Target, an arginase family protein from Pseudomonadota: MERNAGQYCLSDLEPFSWLSQRWGDCFGILWIDTHPDVMTPKEYENAHAHVLGALMGSGDPELTQRVNQPVPASRIFIAGIHSPNDYERDFIAAHNIRIASPEQVQLKQSGIAEWIKREGITHLAVHFDLDALDYHKFRAVMFARSDKDAPSWDGVAKGKLELDDVVNIISEAESVADIVGLGITEHLPWDAINLRDMLAKLPLFRN

Starting binder, a nanobody (VHH) numbered sequentially along its chain: DVQLQASGGGSVQAGGSLRLSCVASQNISSFRGVGWYRQVPGSQRERVALIAKDYTVYAGSVEGRFTISRDNAKNSIYLQMNNLKPEDSAVYYCRATSYDNYWGQGTQVTVSS

Here is the predicted structure of the unmutated complex.
Amino acid sequence: MERNAGQYCLSDLEPFSWLSQRWGDCFGILWIDTHPDVMTPKEYENAHAHVLGALMGSGDPELTQRVNQPVPASRIFIAGIHSPNDYERDFIAAHNIRIASPEQVQLKQSGIAEWIKREGITHLAVHFDLDALDYHKFRAVMFARSDKDAPSWDGVAKGKLELDDVVNIISEAESVADIVGLGITEHLPWDAINLRDMLAKLPLFRN
Amino acid sequence: DVQLQASGGGSVQAGGSLRLSCVASQNISSFRGVGWYRQVPGSQRERVALIAKDYTVYAGSVEGRFTISRDNAKNSIYLQMNNLKPEDSAVYYCRATSYDNYWGQGTQVTVSS
């Protein structure tokens, strides 16, 4: 058995690295996630939590060696983060990474368009981790039911965004830049059943 | 396949002006980004000005002195450079972006003290 981080957990690493190499200083990343995915190898069982750090040229050498042109922190924007652990908080602060809290996204006060313009980004990749969504509201919308007894998958902080919040921030970004990549990750297998209808609302899939 | 041909460089004394032109081999109205970059020998190219989807941005060192514009009817991109300084001396390259990246061959600007 090789690493837990198999093919699925690394799904955005190589595609976004290729986009960074192609577009250079015109390329940015919108990272919609409860967690910033910047942990080190000592977080082995959370291999997908390393992907953003690796794209920036930081962390596990096995991942960073796949990134030919690291993306500077100035062209990274994280939306939906809340309750970061000490390592995540220190990483964001040390690199001065732009963030928007769930509340800022919900109030349409994220600053995403201003960031795109300031950094001269014309081509944007979007990483969307479904863990950024409020689990109970997401199920209620997709199933027209309330299943509060569904198995808990964590003692970990859960997302607070609604689907419309995610669609809105991506649409705001699209008004000033082209969306050229969209990576969607799912950590809860059973929520994936309803993903198809949600994808129809997003760029690249609705066209 | 798009070809870009840059021109308008030359020598000028500090405080002077130059206008660079870049002509594309095809219609540029669909291009998502057009810009000018400059390079001093031994350094990486740096972005000077960009017209993007719904905004224009300048490098801080040239803001207020340089103006980028495009004329879609003439398939042309321009850089008006005013109040030139010796540190503006470089080879200037135009860039246009659609599905792919296209670069002009460059035009030399030399500003003497």

The site includes target R22, W23, D25 and C26, the stretch from I116 to H123, and E174 through D178. The contacts and effects described here come from a structural model, so they are plausible predictions that no experiment has checked.

At the start, the binder's framework Y37 and R47 and its CDR3 R95 converge on target D25, through a hydrogen bond from the tyrosine and salt bridges from the arginines. R47 also bonds to the backbone of target E119 and G120. CDR2 lies across target G120 and V176, CDR1 reaches target D178, and the rest of CDR3 runs beside target R22 and W23. Each mutant is compared with the baseline, meaning the best design so far. Mutations are always in the binder.

Changing K to H at position 53 and D to E at position 54, both in CDR2, gives a poorer predicted binder. K53 hydrogen-bonds to the backbone of target E174, lies against S175 and V176, and forms a salt bridge with D178. The shorter, mostly neutral histidine keeps none of this. E54 only grazes target S175 and V176, as D54 does, so losing the lysine is the likelier cause.

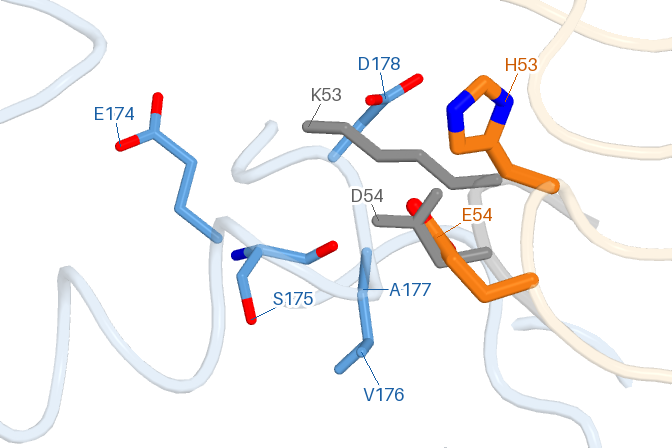
K to H at position 53 and D to E at position 54 near target E174 to D178, with old side chains gray, new ones orange and target residues blue. These views use one predicted model apiece and draw its polar contacts as dashes; a bond that most other predictions lack is treated as absent in the text.

With A to L at position 52 in CDR2 and N to L at position 101 in CDR3, predicted affinity falls sharply. The model cannot place this mutant reliably. A52 sits just at the edge of target T122, where a leucine may lack room, and N101 donates a hydrogen bond to the target R22 backbone that a leucine side chain cannot make. Either could matter.

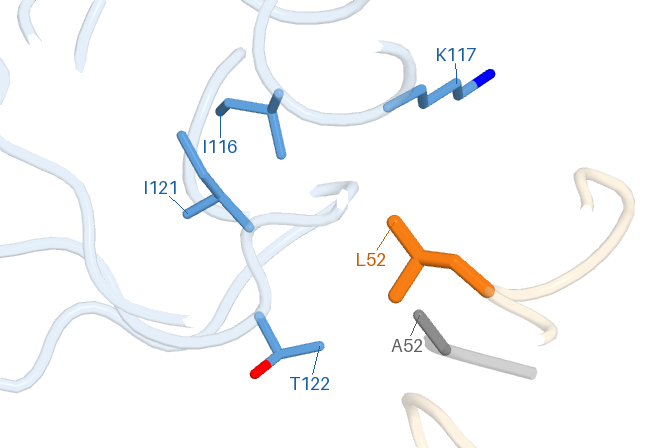
A to L at position 52, with target I116, K117, I121 and T122.

The pairing of Y to A at position 55 in CDR2 and Y to F at position 99 in CDR3 is predicted to be very damaging. Again no dependable binding mode emerges. Y55 rests against target K117, G120 and V176 and hydrogen-bonds to the I121 backbone, and alanine removes both its ring and its hydroxyl. Y99 bonds to target R22 through its own backbone, which phenylalanine retains, so suspicion falls on position 55.

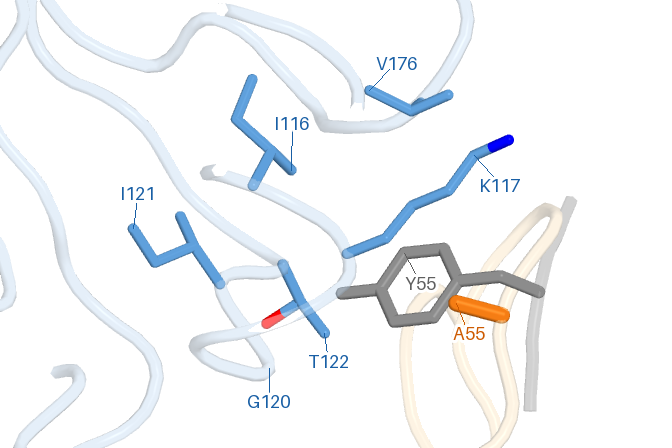
Y to A at position 55, with target K117, G120, I121 and V176 among the residues drawn.

In CDR3, T to N at position 97 with Y to L at position 99 is predicted to be tolerated, with no real gain. N97 touches target W23 as the threonine does, L99 keeps the backbone bond to target R22, and binder R32 picks up contact with target H123. Position 99 apparently does not need an aromatic ring. The baseline stays as it is.

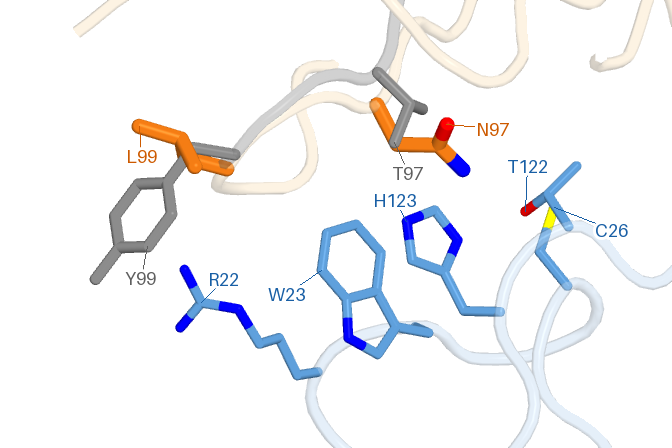
T to N at position 97 and Y to L at position 99, with target R22, W23, C26, T122 and H123.

The mutant with I to V at position 28 in CDR1 and T to I at position 97 is predicted to bind more tightly. Neither residue at 28 has a lasting target contact. At 97, isoleucine still meets target W23, but with a methyl-bearing branch in place of a hydroxyl, which plausibly suits the indole ring better. Binder L50 loses its contact with target T122. Position 97 is the more obvious explanation, though the mutations are not tested separately, and both enter the baseline.

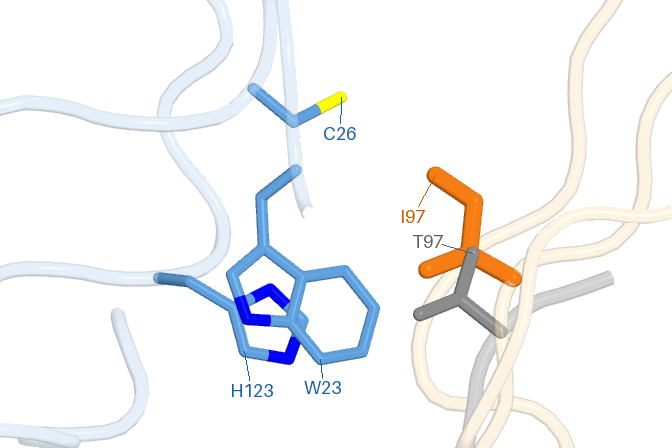
T to I at position 97, with target W23, C26 and H123.

Combining R to N at position 32 in CDR1 with N to D at position 101 gives a much poorer predicted binder. N32 touches target H123 and hydrogen-bonds to D178, but the arginine's salt bridge to D178 is gone. D101 loses the bond to the target R22 backbone, as expected when an amide donor becomes a carboxylate. Both changes also make the binder more negative at a site with prominent acidic residues.

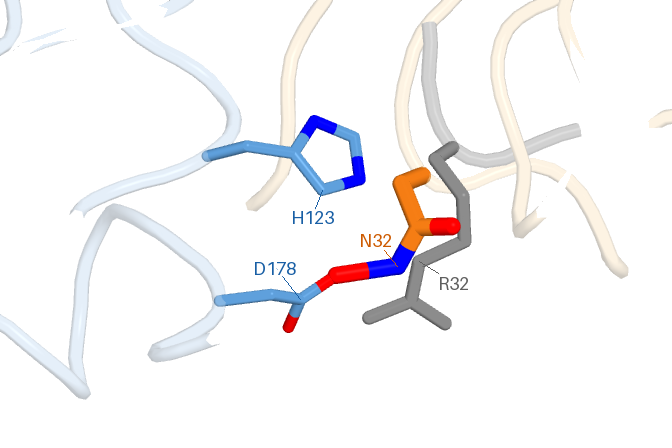
R to N at position 32, with target H123 and D178.

Predicted affinity falls with D to N at position 54 and R to I at position 95. N54 actually gains a hydrogen bond to the target S175 backbone and contact with V176, and binder R47 adds a bond to the target D25 backbone. However, I95 gives up the arginine's salt bridge to D25 and finds nothing in its place. That loss seems to outweigh the gains.

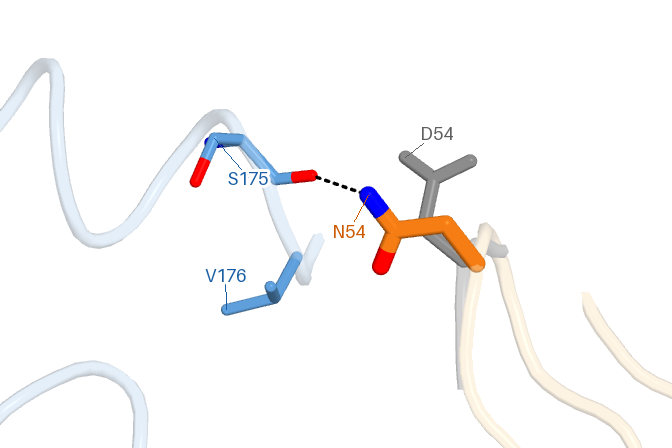
D to N at position 54, with target S175 and V176.

For V to F at position 57 in CDR2 and N to M at position 101, predicted affinity is essentially unchanged. V57 only brushes the target, whereas F57 lies against target R118, E119 and G120. M101 trades the bond to the target R22 backbone for contact with W23, and binder R47 again bonds to the D25 backbone. The added packing may simply offset the lost bond. Neither mutation is kept.

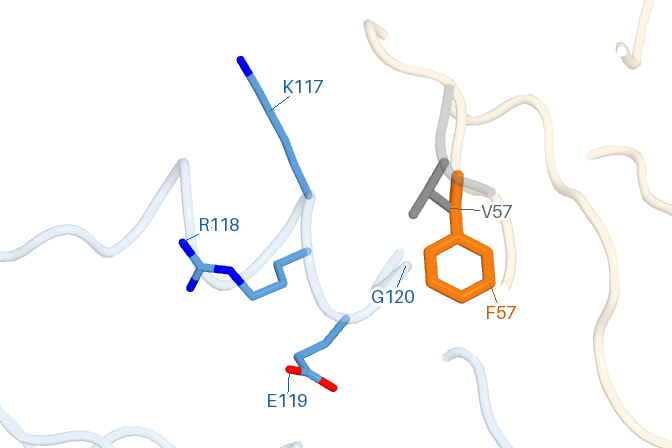
V to F at position 57, with target K117, R118, E119 and G120.

Next come R to H at position 32 and L to Y at position 50 in CDR2, and the mutant is predicted to bind far worse. Its placement is too uncertain to read contacts from. Histidine is a poor substitute for arginine in the salt bridge to target D178, and tyrosine brings a polar hydroxyl to where leucine covers target G120. Their shares of the damage cannot be separated.

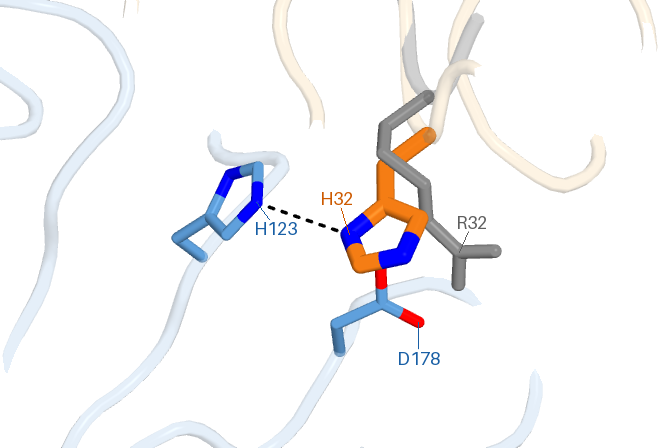
R to H at position 32, with target H123 and D178.

Putting R to F at position 32 together with Y to N at position 99 is predicted to be damaging. F32 leans on target H123 but cannot pair with D178, and binder Y55 loses a contact with target I116. N99 preserves the backbone bond to target R22. As in the other mutants at 32, a loss of positive charge accompanies the decline.

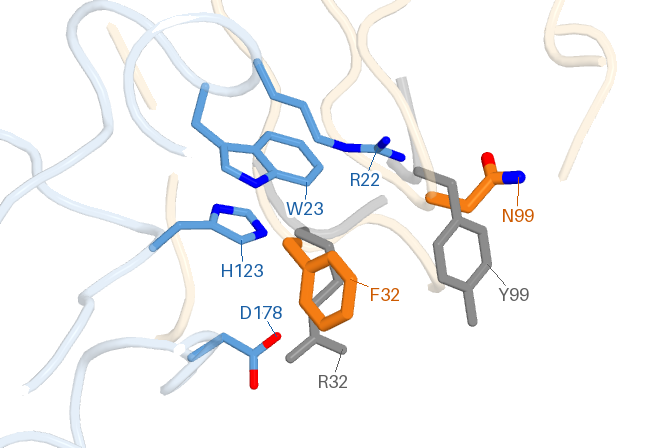
R to F at position 32 and Y to N at position 99, with target R22, W23, H123 and D178.

With R to K at position 32 and D to G at position 54, the design is a better predicted binder. K32 keeps the salt bridge to target D178 and also nestles against that residue. D54 only skims target S175, and G54 makes no regular contact. Glycine may help by removing a negative charge near target E174 and D178, or by easing the CDR2 turn. Either mutation could be responsible, and both join the baseline.

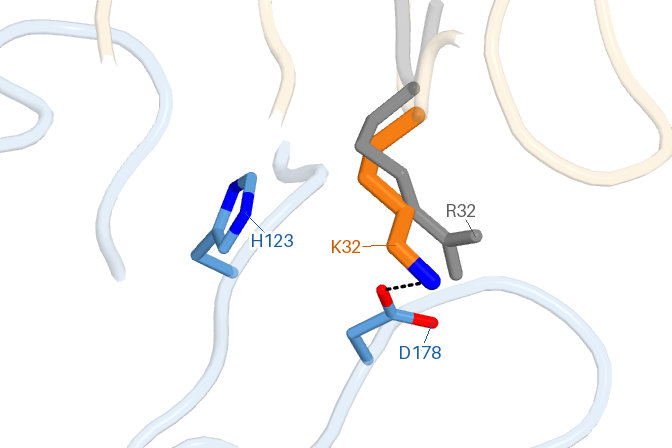
R to K at position 32, with target H123 and D178.

The mutant carrying A to G at position 52 and S to G at position 98 in CDR3 is predicted to bind better. The contacts do not explain why. G52 loses a marginal contact with target T122, G98 still skims W23 but no longer H123, and binder K53 even loses its salt bridge to target D178. Perhaps the glycines let the loops settle more comfortably. Both are carried forward.

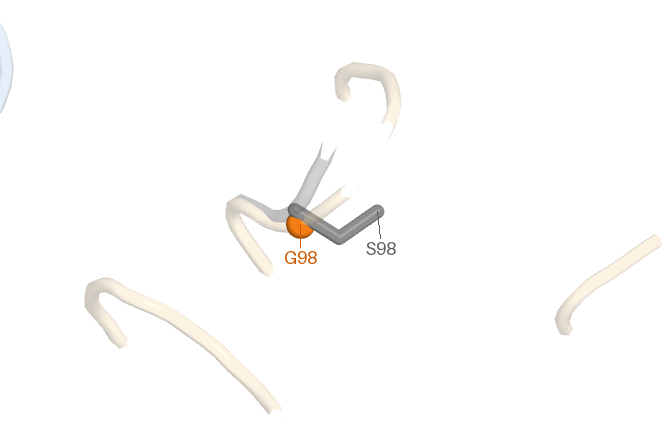
S to G at position 98, with no target residue near enough to be drawn.

Making L to W at position 50 and G to E at position 98 is predicted to be tolerated, and the baseline is unchanged. L50 now touches target C26 and G120, and tryptophan keeps these and adds T122. E98 has no persistent target contact. There is evidently room for a large ring at 50, so bulk alone is unlikely to explain the earlier tyrosine mutant.

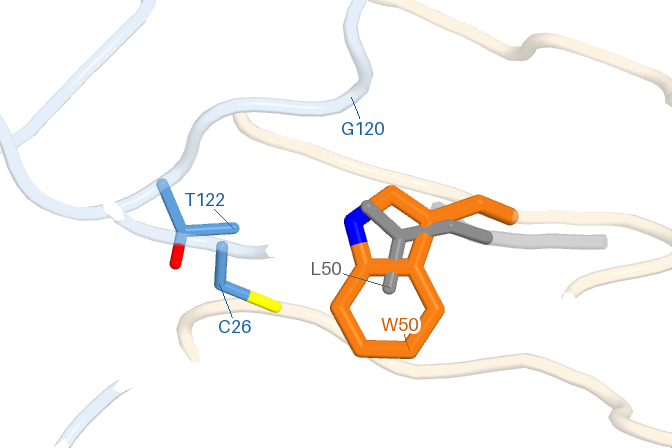
L to W at position 50, with target C26, G120 and T122.

Predicted affinity drops steeply with L to D at position 50 and G to R at position 54. The model finds no convincing arrangement for the complex. Aspartate would put a charge on the patch at target C26 and G120, close to acidic D25, where both leucine and tryptophan offer a nonpolar surface. Arginine at 54 might also crowd or distort the turn.

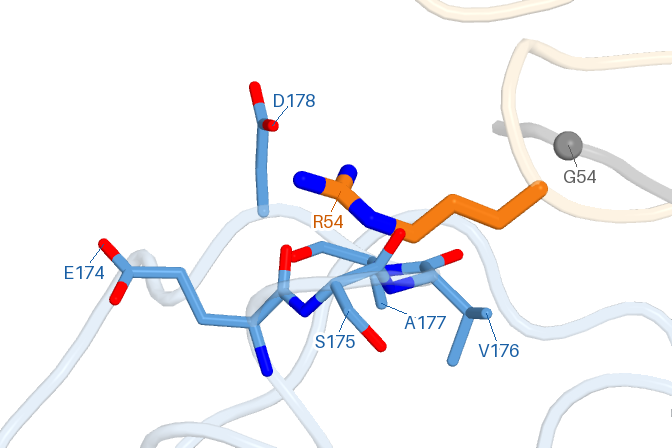
G to R at position 54, overlaid on the earlier design's pose, with target E174 to D178.

The mutant with Y to S at position 55 and R to L at position 95 is predicted to bind far more weakly. It too cannot be positioned with any certainty. Serine is too short to reproduce the tyrosine's contact with target K117 and G120 or its bond to the I121 backbone. Leucine forfeits the salt bridge to target D25 and the bond R95 now makes to the W23 backbone. Both losses probably contribute.

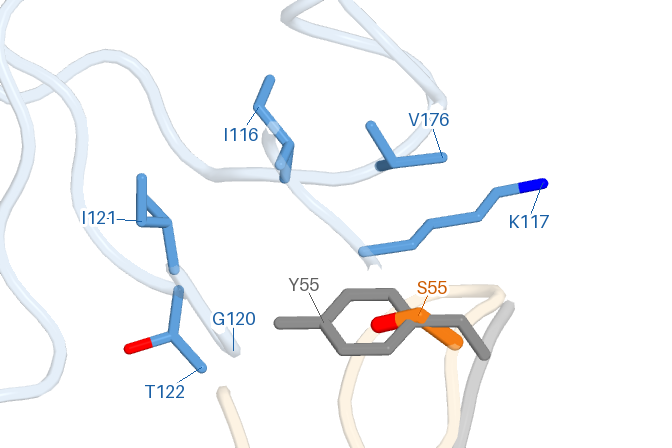
Y to S at position 55, overlaid on the earlier design's pose, with target K117, G120, I121 and neighbors.

Changing Y to M at position 55 and N to Q at position 101 gives a far poorer predicted binder. Q101 keeps the asparagine's bond to the target R22 backbone and its contact with W23. M55 still touches target K117 and G120 but loses the bond to the I121 backbone, while contact with G120 is lost by binder R47 and gained by V57. This suggests that a hydrophobic side chain alone cannot replace the tyrosine.

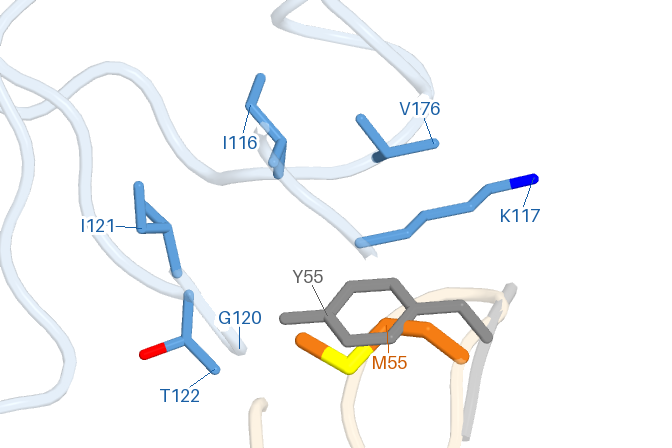
Y to M at position 55, with target K117, G120, I121 and V176 among the residues drawn.

The best design overall is the last baseline, which is predicted to bind much more tightly than the start and has a confidently modelled interface. It carries I to V at position 28, R to K at position 32, T to I at position 97, and glycines at positions 52, 54 and 98.

Final sequence: DVQLQASGGGSVQAGGSLRLSCVASQNVSSFKGVGWYRQVPGSQRERVALIGKGYTVYAGSVEGRFTISRDNAKNSIYLQMNNLKPEDSAVYYCRAIGYDNYWGQGTQVTVSS

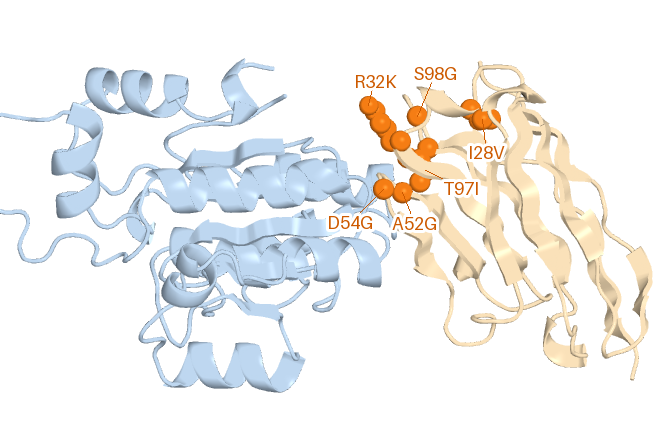
The final complex, with the target pale blue, the binder pale orange and the side chains that differ from the start as orange spheres.

For this target, the predictions favor positive charge opposite its aspartates: binder R47 and R95 at D25, supported by Y37, and lysine or arginine at binder position 32 for D178. They favor tyrosine at 55, covering target K117 and G120 while bonding to the I121 backbone, and a long donor such as K53 for the E174 backbone. Nonpolar side chains suit binder positions 50 and 97, beside target W23, C26 and G120. Asparagine serves well at 101, glycine is favored at 52, 54 and 98, and position 99 appears permissive because it uses its backbone.

Since every mutation comes paired with another, these assignments are inferences. The predictions argue against removing the charge at binder positions 32, 53 or 95, replacing Y55, or putting an acid at 50 or 101, and extra bulk at 50 or 57 brings no evident gain.